Designing a nanobody against a HigA family antidote protein

The target is an addiction module antidote protein of the HigA family, from Pseudomonadota. Antidotes of this kind neutralise a partner toxin.

Target sequence: MMHNPPHPGELLRDEVIGALDLSVTEAASRLAMSRVALSRVLNGKAGISPDLAVRLEQAGASTARAWLAMQANYDLWCAMQHKQPPVRRLQDATDETGTADAYGHA

The binder is a nanobody (VHH), numbered sequentially along its chain rather than by an antibody scheme.

Starting design: QVKLEESGGGLVQAGGSLRLSCAASGRTFSIHVAGWFRQTPGKERELVAAIASRIGFIHYADSVKGRFTISRDNAKSTVYLQMNSLKPEDTAVYYCAARVRGELGWYWGPGTQVTVSS

The site is mostly helical. On the target, acidic D14, E15 and D21 lie among nonpolar L11, V16, G18, A19 and L20, with A61, W67 and M70 nearby. All structures and binding effects here are computed, not measured, and may be mistaken. Each round alters the best design so far, called the incumbent. Substituted residues always belong to the binder.

1. Problem: In CDR2, S53 hydrogen-bonds to the target's E15, while I55 rests against E15 and W67. Do S53->D and I55->L favour binding or disfavour it? Solution: They are predicted to favour it, and the variant becomes the incumbent. L55 additionally reaches the target's L11 and M70, and the binder's H32 now touches D14. D53 puts like charge beside E15, so better nonpolar packing by leucine is the likelier benefit, though neither substitution is tested alone.

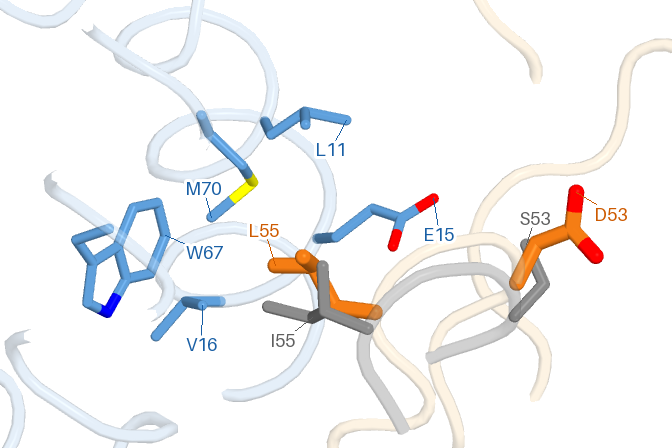
I55->L and S53->D near target L11, E15, W67 and M70, with old side chains gray, new ones orange and target residues blue. In every panel, a dashed line is a polar contact in that particular model; some don't hold up in repeat predictions, and the text doesn't count them.

2. Problem: A52 lies against the target's E15, and R101 in CDR3 forms a salt bridge with D14. Are A52->R and R101->V likely to strengthen binding? Solution: No, they probably weaken it greatly, and no reliable complex emerges. Arginine may be too large for position 52, and valine cannot make the salt bridge.

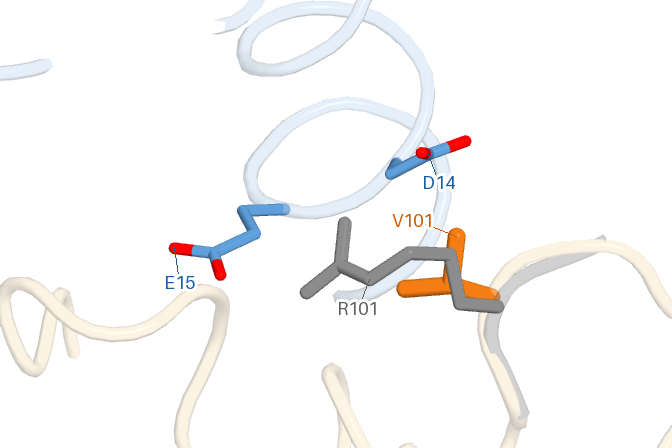
R101->V near target D14 and E15.

3. Problem: A52 touches the target's E15, while R99 in CDR3 contacts G18 and pairs with D21. What is the binding consequence of A52->S with R99->K? Solution: Enhanced binding is predicted, and both are carried forward. S52 adds a hydrogen bond to E15, as does the backbone of D53, while K99 keeps arginine's contacts. A small hydroxyl group plausibly suits the acidic E15.

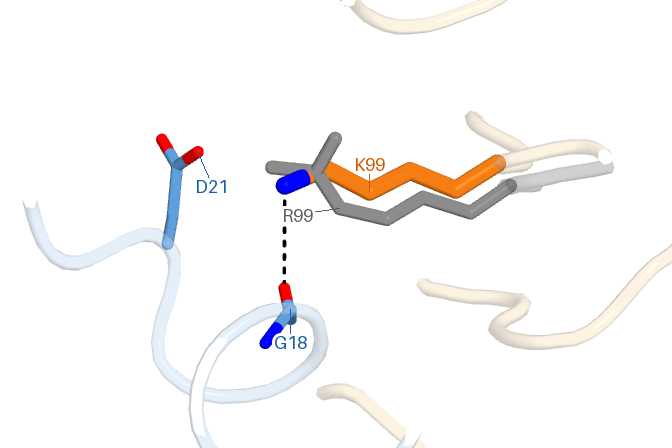
R99->K near target G18 and D21.

4. Problem: S52 hydrogen-bonds to the target's E15, and R54 lies along L11 and E15, making a backbone hydrogen bond to the latter. Would a variant with S52->N and R54->W outcompete the incumbent? Solution: No, it is expected to lose badly. Its placement on the target is uncertain. Either bulkier side chain could crowd the loop around E15.

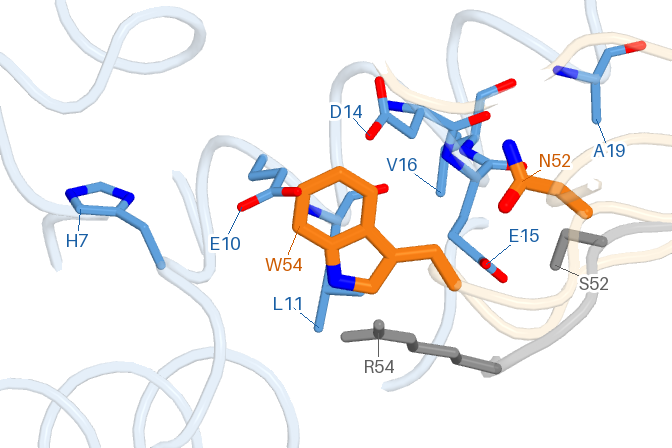
R54->W and S52->N near target L11, D14 and E15.

5. Problem: S52 both touches and hydrogen-bonds to the target's E15. Does S52->A favour binding or disfavour it? Solution: It strongly disfavours it in the prediction. Alanine still touches E15 but loses the hydrogen bond. This single substitution points to the value of the hydroxyl, and suggests that serine drove the gain in round 3.

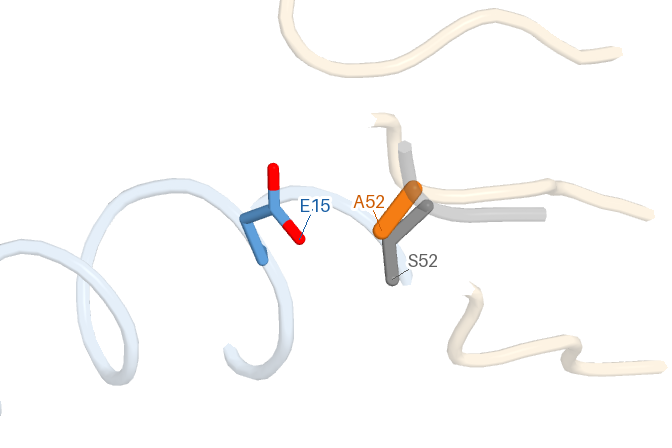
S52->A beside target E15.

6. Problem: S52 and R54 both engage the target's E15, and R54 also touches L11. Are S52->R and R54->E likely to strengthen binding? Solution: No, a large loss is predicted, with no dependable binding geometry. Arginine could complement E15 in charge but may not fit, while glutamate brings more negative charge to an acidic surface.

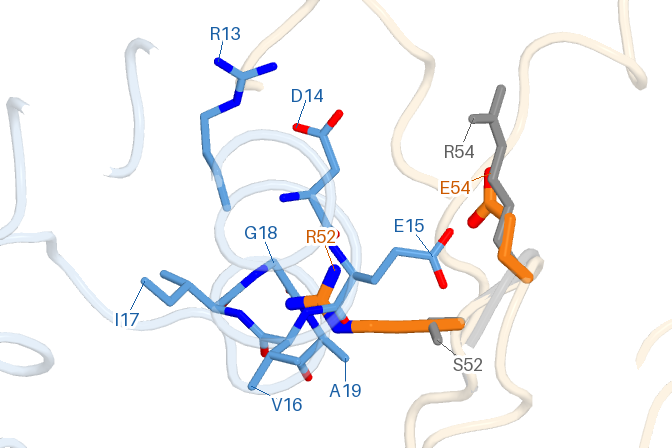
R54->E and S52->R near target D14, E15 and A19.

7. Problem: S52 offers the target's E15 a hydroxyl, while R54 covers L11 and E15. What follows for binding from S52->G with R54->F? Solution: Much reduced binding is expected, and the model finds no convincing arrangement. Glycine removes the hydroxyl and may loosen the loop. The effect of phenylalanine cannot be separated from that.

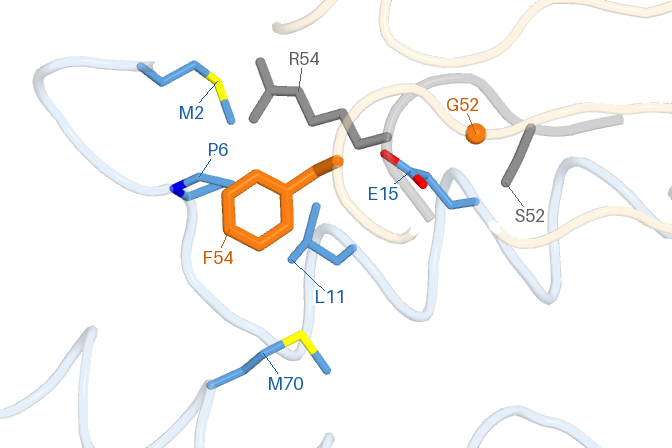
R54->F and S52->G near target P6, L11 and E15.

8. Problem: S52 bonds to the target's E15, and L55 nestles among L11, E15, W67 and M70. Would S52->T with L55->H outcompete the incumbent? Solution: No, it is predicted to fall far behind, without a settled position on the target. Threonine keeps a hydroxyl but adds a methyl group that may crowd it, and polar histidine may suit the largely nonpolar patch poorly.

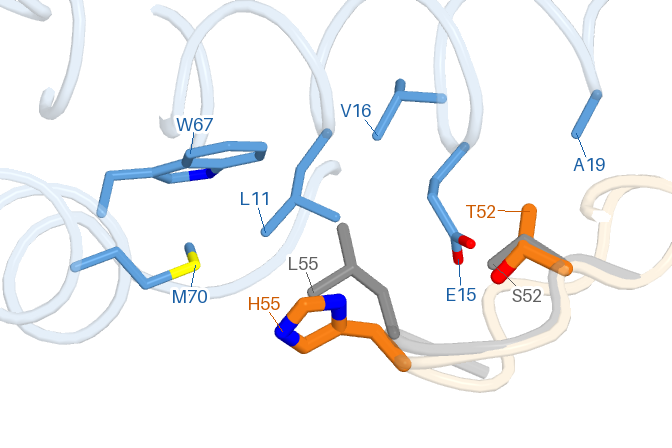
L55->H and S52->T near target L11, E15, W67 and M70.

9. Problem: S52 bonds to the target's E15, while F57 in CDR2 covers V16, A19, L20 and A61. Do S52->R and F57->W favour binding or disfavour it? Solution: They are computed to disfavour it heavily, leaving no trustworthy complex. Every variant with arginine at 52 has fared this way, so the round says little about tryptophan.

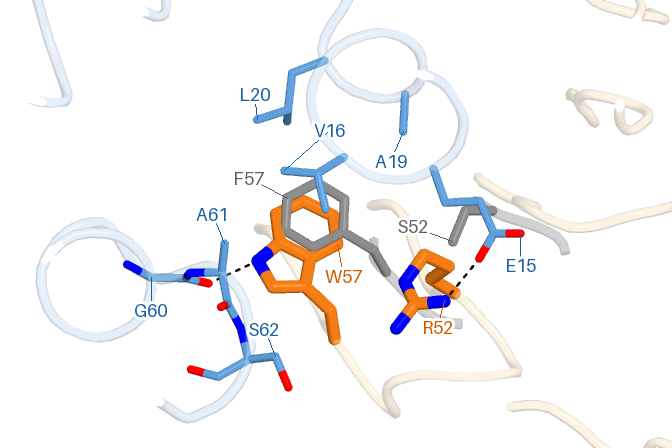
F57->W and S52->R near target E15, V16, A19, L20 and A61.

10. Problem: R54 touches the target's L11 and E15, and H59 in CDR2 leans on L20. Are R54->Q and H59->R likely to strengthen binding? Solution: No, they probably weaken it sharply. Q54 keeps the old contacts, R59 adds a hydrogen bond to the backbone of L20, and the binder's R101 pairs with E15. However, the binder's L47 leaves L20, A50 leaves A19, and W106 loses its hydrogen bond to D21. The long arginine may push this edge of the interface apart.

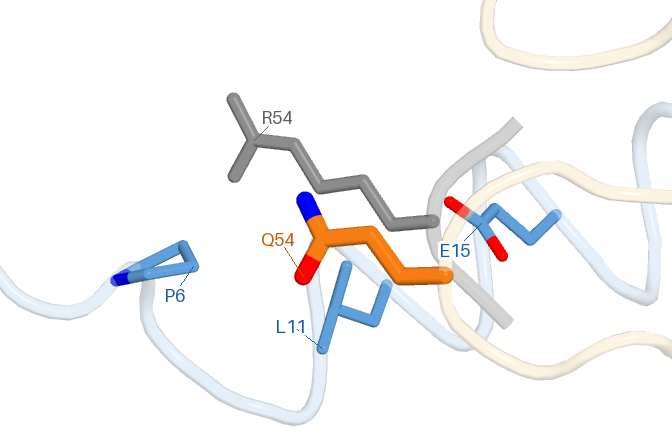
R54->Q near target P6, L11 and E15.

11. Problem: S52 bonds to the target's E15, while R101 has no lasting target contact in this incumbent. What is the binding consequence of S52->A with R101->E? Solution: Greatly reduced binding is predicted. A52 loses the hydrogen bond, E101 finds no stable partner, and the binder's K99 loses its bonds to G18 and D21. Round 5 suggests that the missing hydroxyl is enough to explain a large drop.

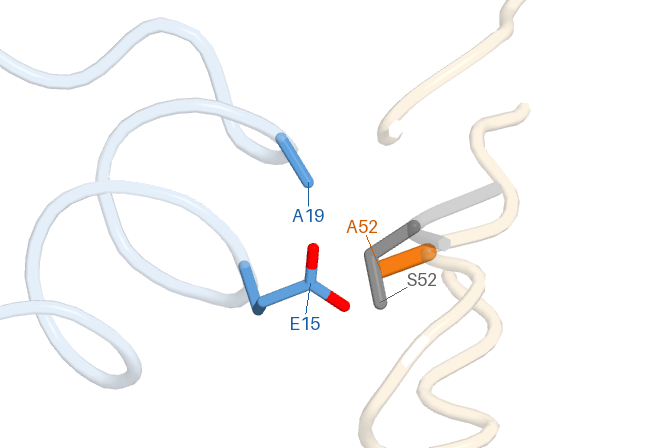
S52->A near target E15 and A19.

12. Problem: L55 sits among the target's L11, E15, W67 and M70, while K99 bonds to the backbone of G18 and pairs with D21. Would L55->F with K99->T outcompete the incumbent? Solution: No, it is expected to lose by a wide margin, and its docking is unreliable. Threonine lacks lysine's reach and charge, and a rigid ring may fit less well than leucine.

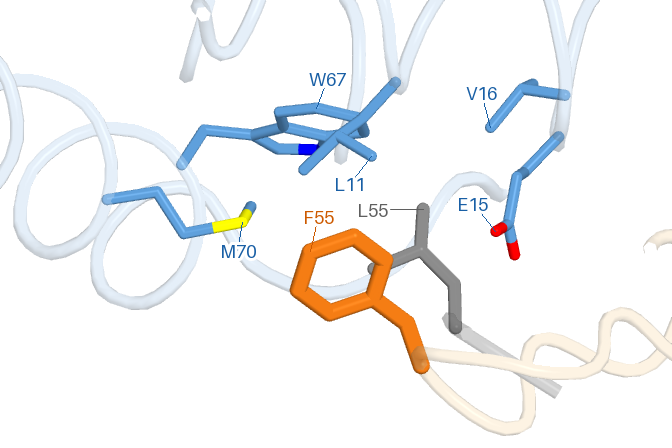
L55->F near target L11, E15, W67 and M70.

13. Problem: R54 lies against the target's L11 and E15, with a backbone hydrogen bond to E15. Does R54->I favour binding or disfavour it? Solution: Neither, the prediction suggests, so the incumbent stays. Isoleucine preserves these contacts. Position 54 seems to work through its backbone and the hydrocarbon part of its side chain, with little need for charge.

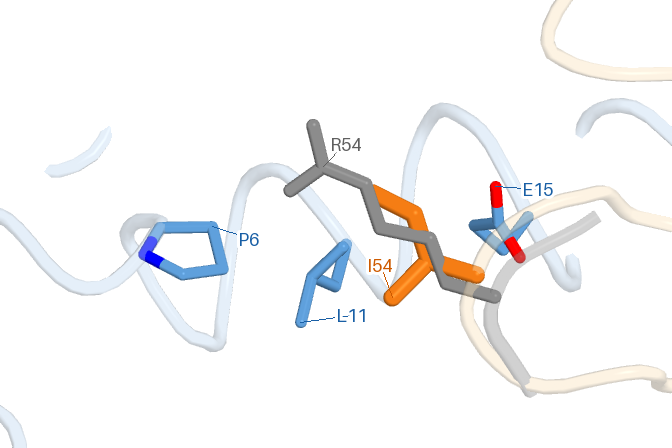
R54->I near target P6, L11 and E15.

14. Problem: V33 in CDR1 touches the target's G18 and A19, and H59 touches L20. Are V33->I and H59->W likely to strengthen binding? Solution: No, they are predicted to weaken it severely, and no credible complex forms in the model. Both add bulk where contact already exists, and either might hold the surfaces apart.

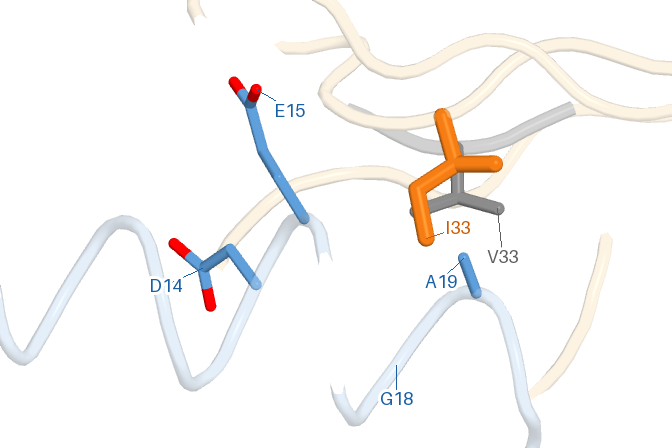
V33->I near target E15, G18 and A19.

15. Problem: H32 in CDR1 rests against the target's D14. What does H32->A mean for binding? Solution: Enhanced binding is predicted, and this variant becomes the incumbent. A32 still touches D14. Elsewhere in the binder, V33 now meets E15, R101 forms a salt bridge with E15, and the backbone of G102 bonds to D14, although K99 loses its hydrogen bond to G18. Removing the ring plausibly lets CDR1 and CDR3 settle closer to the acidic residues.

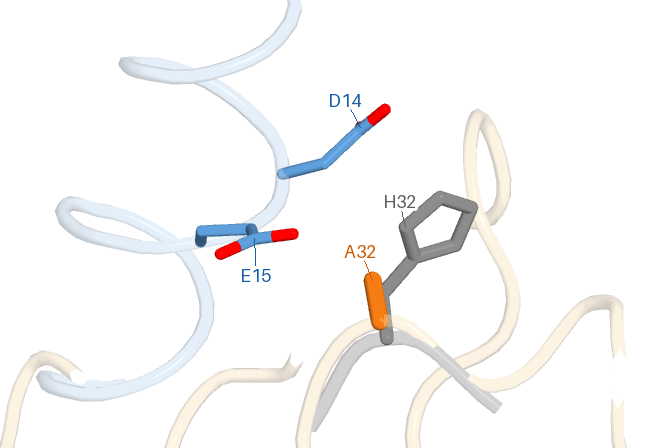
H32->A near target D14 and E15.

16. Problem: L55 contacts the target's L11, E15, W67 and M70, and H59 contacts L20. Would L55->H with H59->N outcompete the incumbent? Solution: No, it is expected to lose heavily. H55 keeps E15 and M70 but gives up L11 and W67. N59 still touches L20 and bonds to the backbone of A19, and the binder's V33 gains G18, but its L47 leaves L20. The lost nonpolar packing probably outweighs these additions.

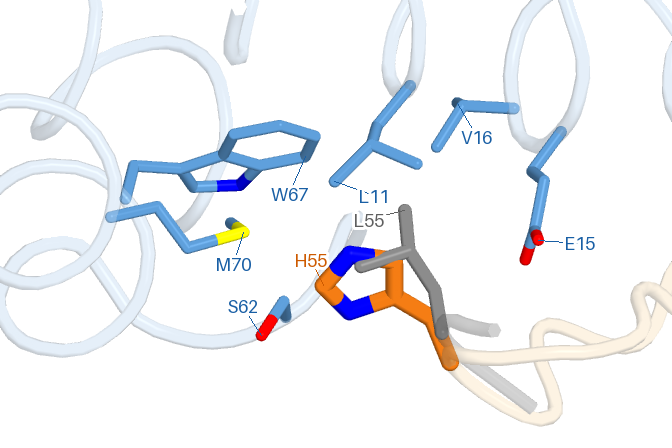
L55->H near target L11, E15, W67 and M70.

17. Problem: S52 sits against the target's E15 and hydrogen-bonds to it. Does S52->N favour binding or disfavour it? Solution: It strongly disfavours it in the model, which cannot place the binder with confidence. Asparagine can also donate hydrogen bonds, so size or geometry is the likely obstacle. This substitution alone could account for round 4.

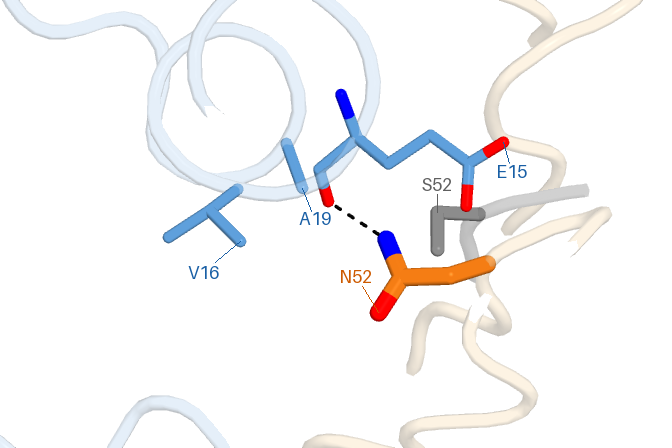
S52->N near target E15, V16 and A19.

18. Problem: L55 packs into the target's patch around L11, W67 and M70, and R101 pairs with E15. Are L55->H and R101->M likely to strengthen binding? Solution: No, they probably weaken it greatly, and no well-defined complex results. Methionine cannot form the salt bridge, and histidine again puts a polar ring on a nonpolar patch. Either could be responsible.

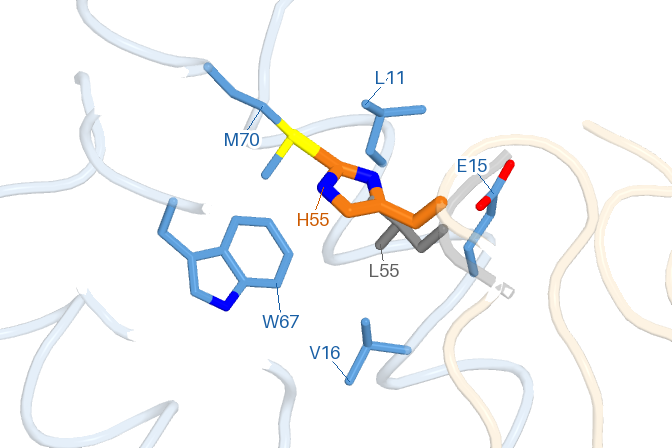
L55->H near target L11, E15, W67 and M70.

19. Problem: V33 touches the target's E15 and A19, while G102 in CDR3 makes a backbone hydrogen bond to D14. What is the binding consequence of V33->N with G102->D? Solution: Much reduced binding is predicted. N33 keeps A19 and bonds to the backbone of D14 but leaves E15. D102 pairs with the target's R13, yet sits near the like-charged D14 and loses the backbone bond. The binder's L47 and W106 also lose packing against L20 and D21 respectively. Repulsion and looser packing may outweigh the new bonds.

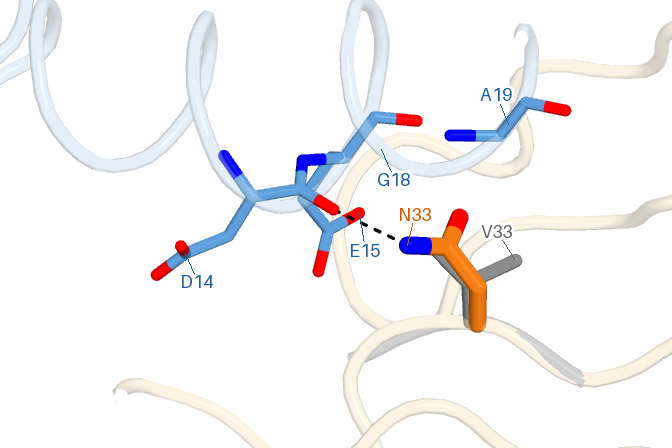
V33->N near target D14, E15 and A19.

The best design is the incumbent from round 15. It carries H32->A, A52->S, S53->D, I55->L and R99->K, and is predicted to bind far better than the start, with a confidently modelled interface.

Final design: QVKLEESGGGLVQAGGSLRLSCAASGRTFSIAVAGWFRQTPGKERELVAAISDRLGFIHYADSVKGRFTISRDNAKSTVYLQMNSLKPEDTAVYYCAAKVRGELGWYWGPGTQVTVSS

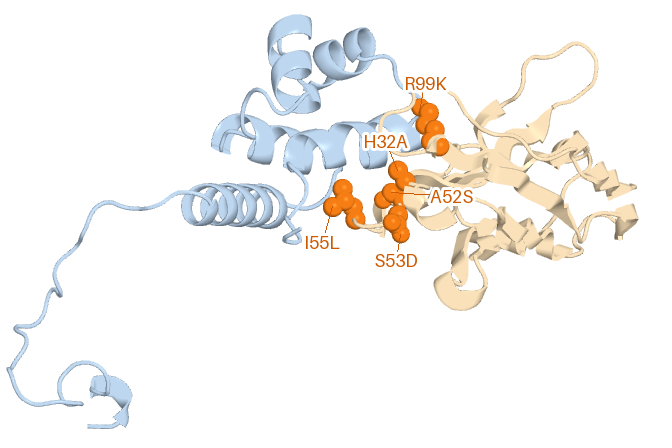
The whole final complex, with the target pale blue, the binder pale orange and side chains that differ from the start as orange spheres.

The predictions favour a binder built around the target's E15. Binder positions 53 to 55 hold it through backbone hydrogen bonds, and position 52 wants serine, apparently for its small size and its hydroxyl. Position 54 accepts arginine or isoleucine, and position 32 does better with alanine than histidine.

Nonpolar contacts flank this centre: the binder's L55 meets the target's L11, W67 and M70, and F57 covers V16, A19, L20 and A61. The binder's V33 and A50 touch A19, while L47 and H59 touch L20. In CDR3, the favoured design has positive K99 facing D21 and R101 facing E15, with W106 bonding to D21 and the backbone of G102 to D14.

The predictions argue most clearly against alanine or asparagine at 52. Arginine at 52, rings at 55, extra bulk at 33 or 59, loss of positive charge at 99 or 101, and aspartate at 102 also look unfavourable, though these are seen only in paired substitutions. A new hydrogen bond or salt bridge seems poor compensation for lost packing on this target.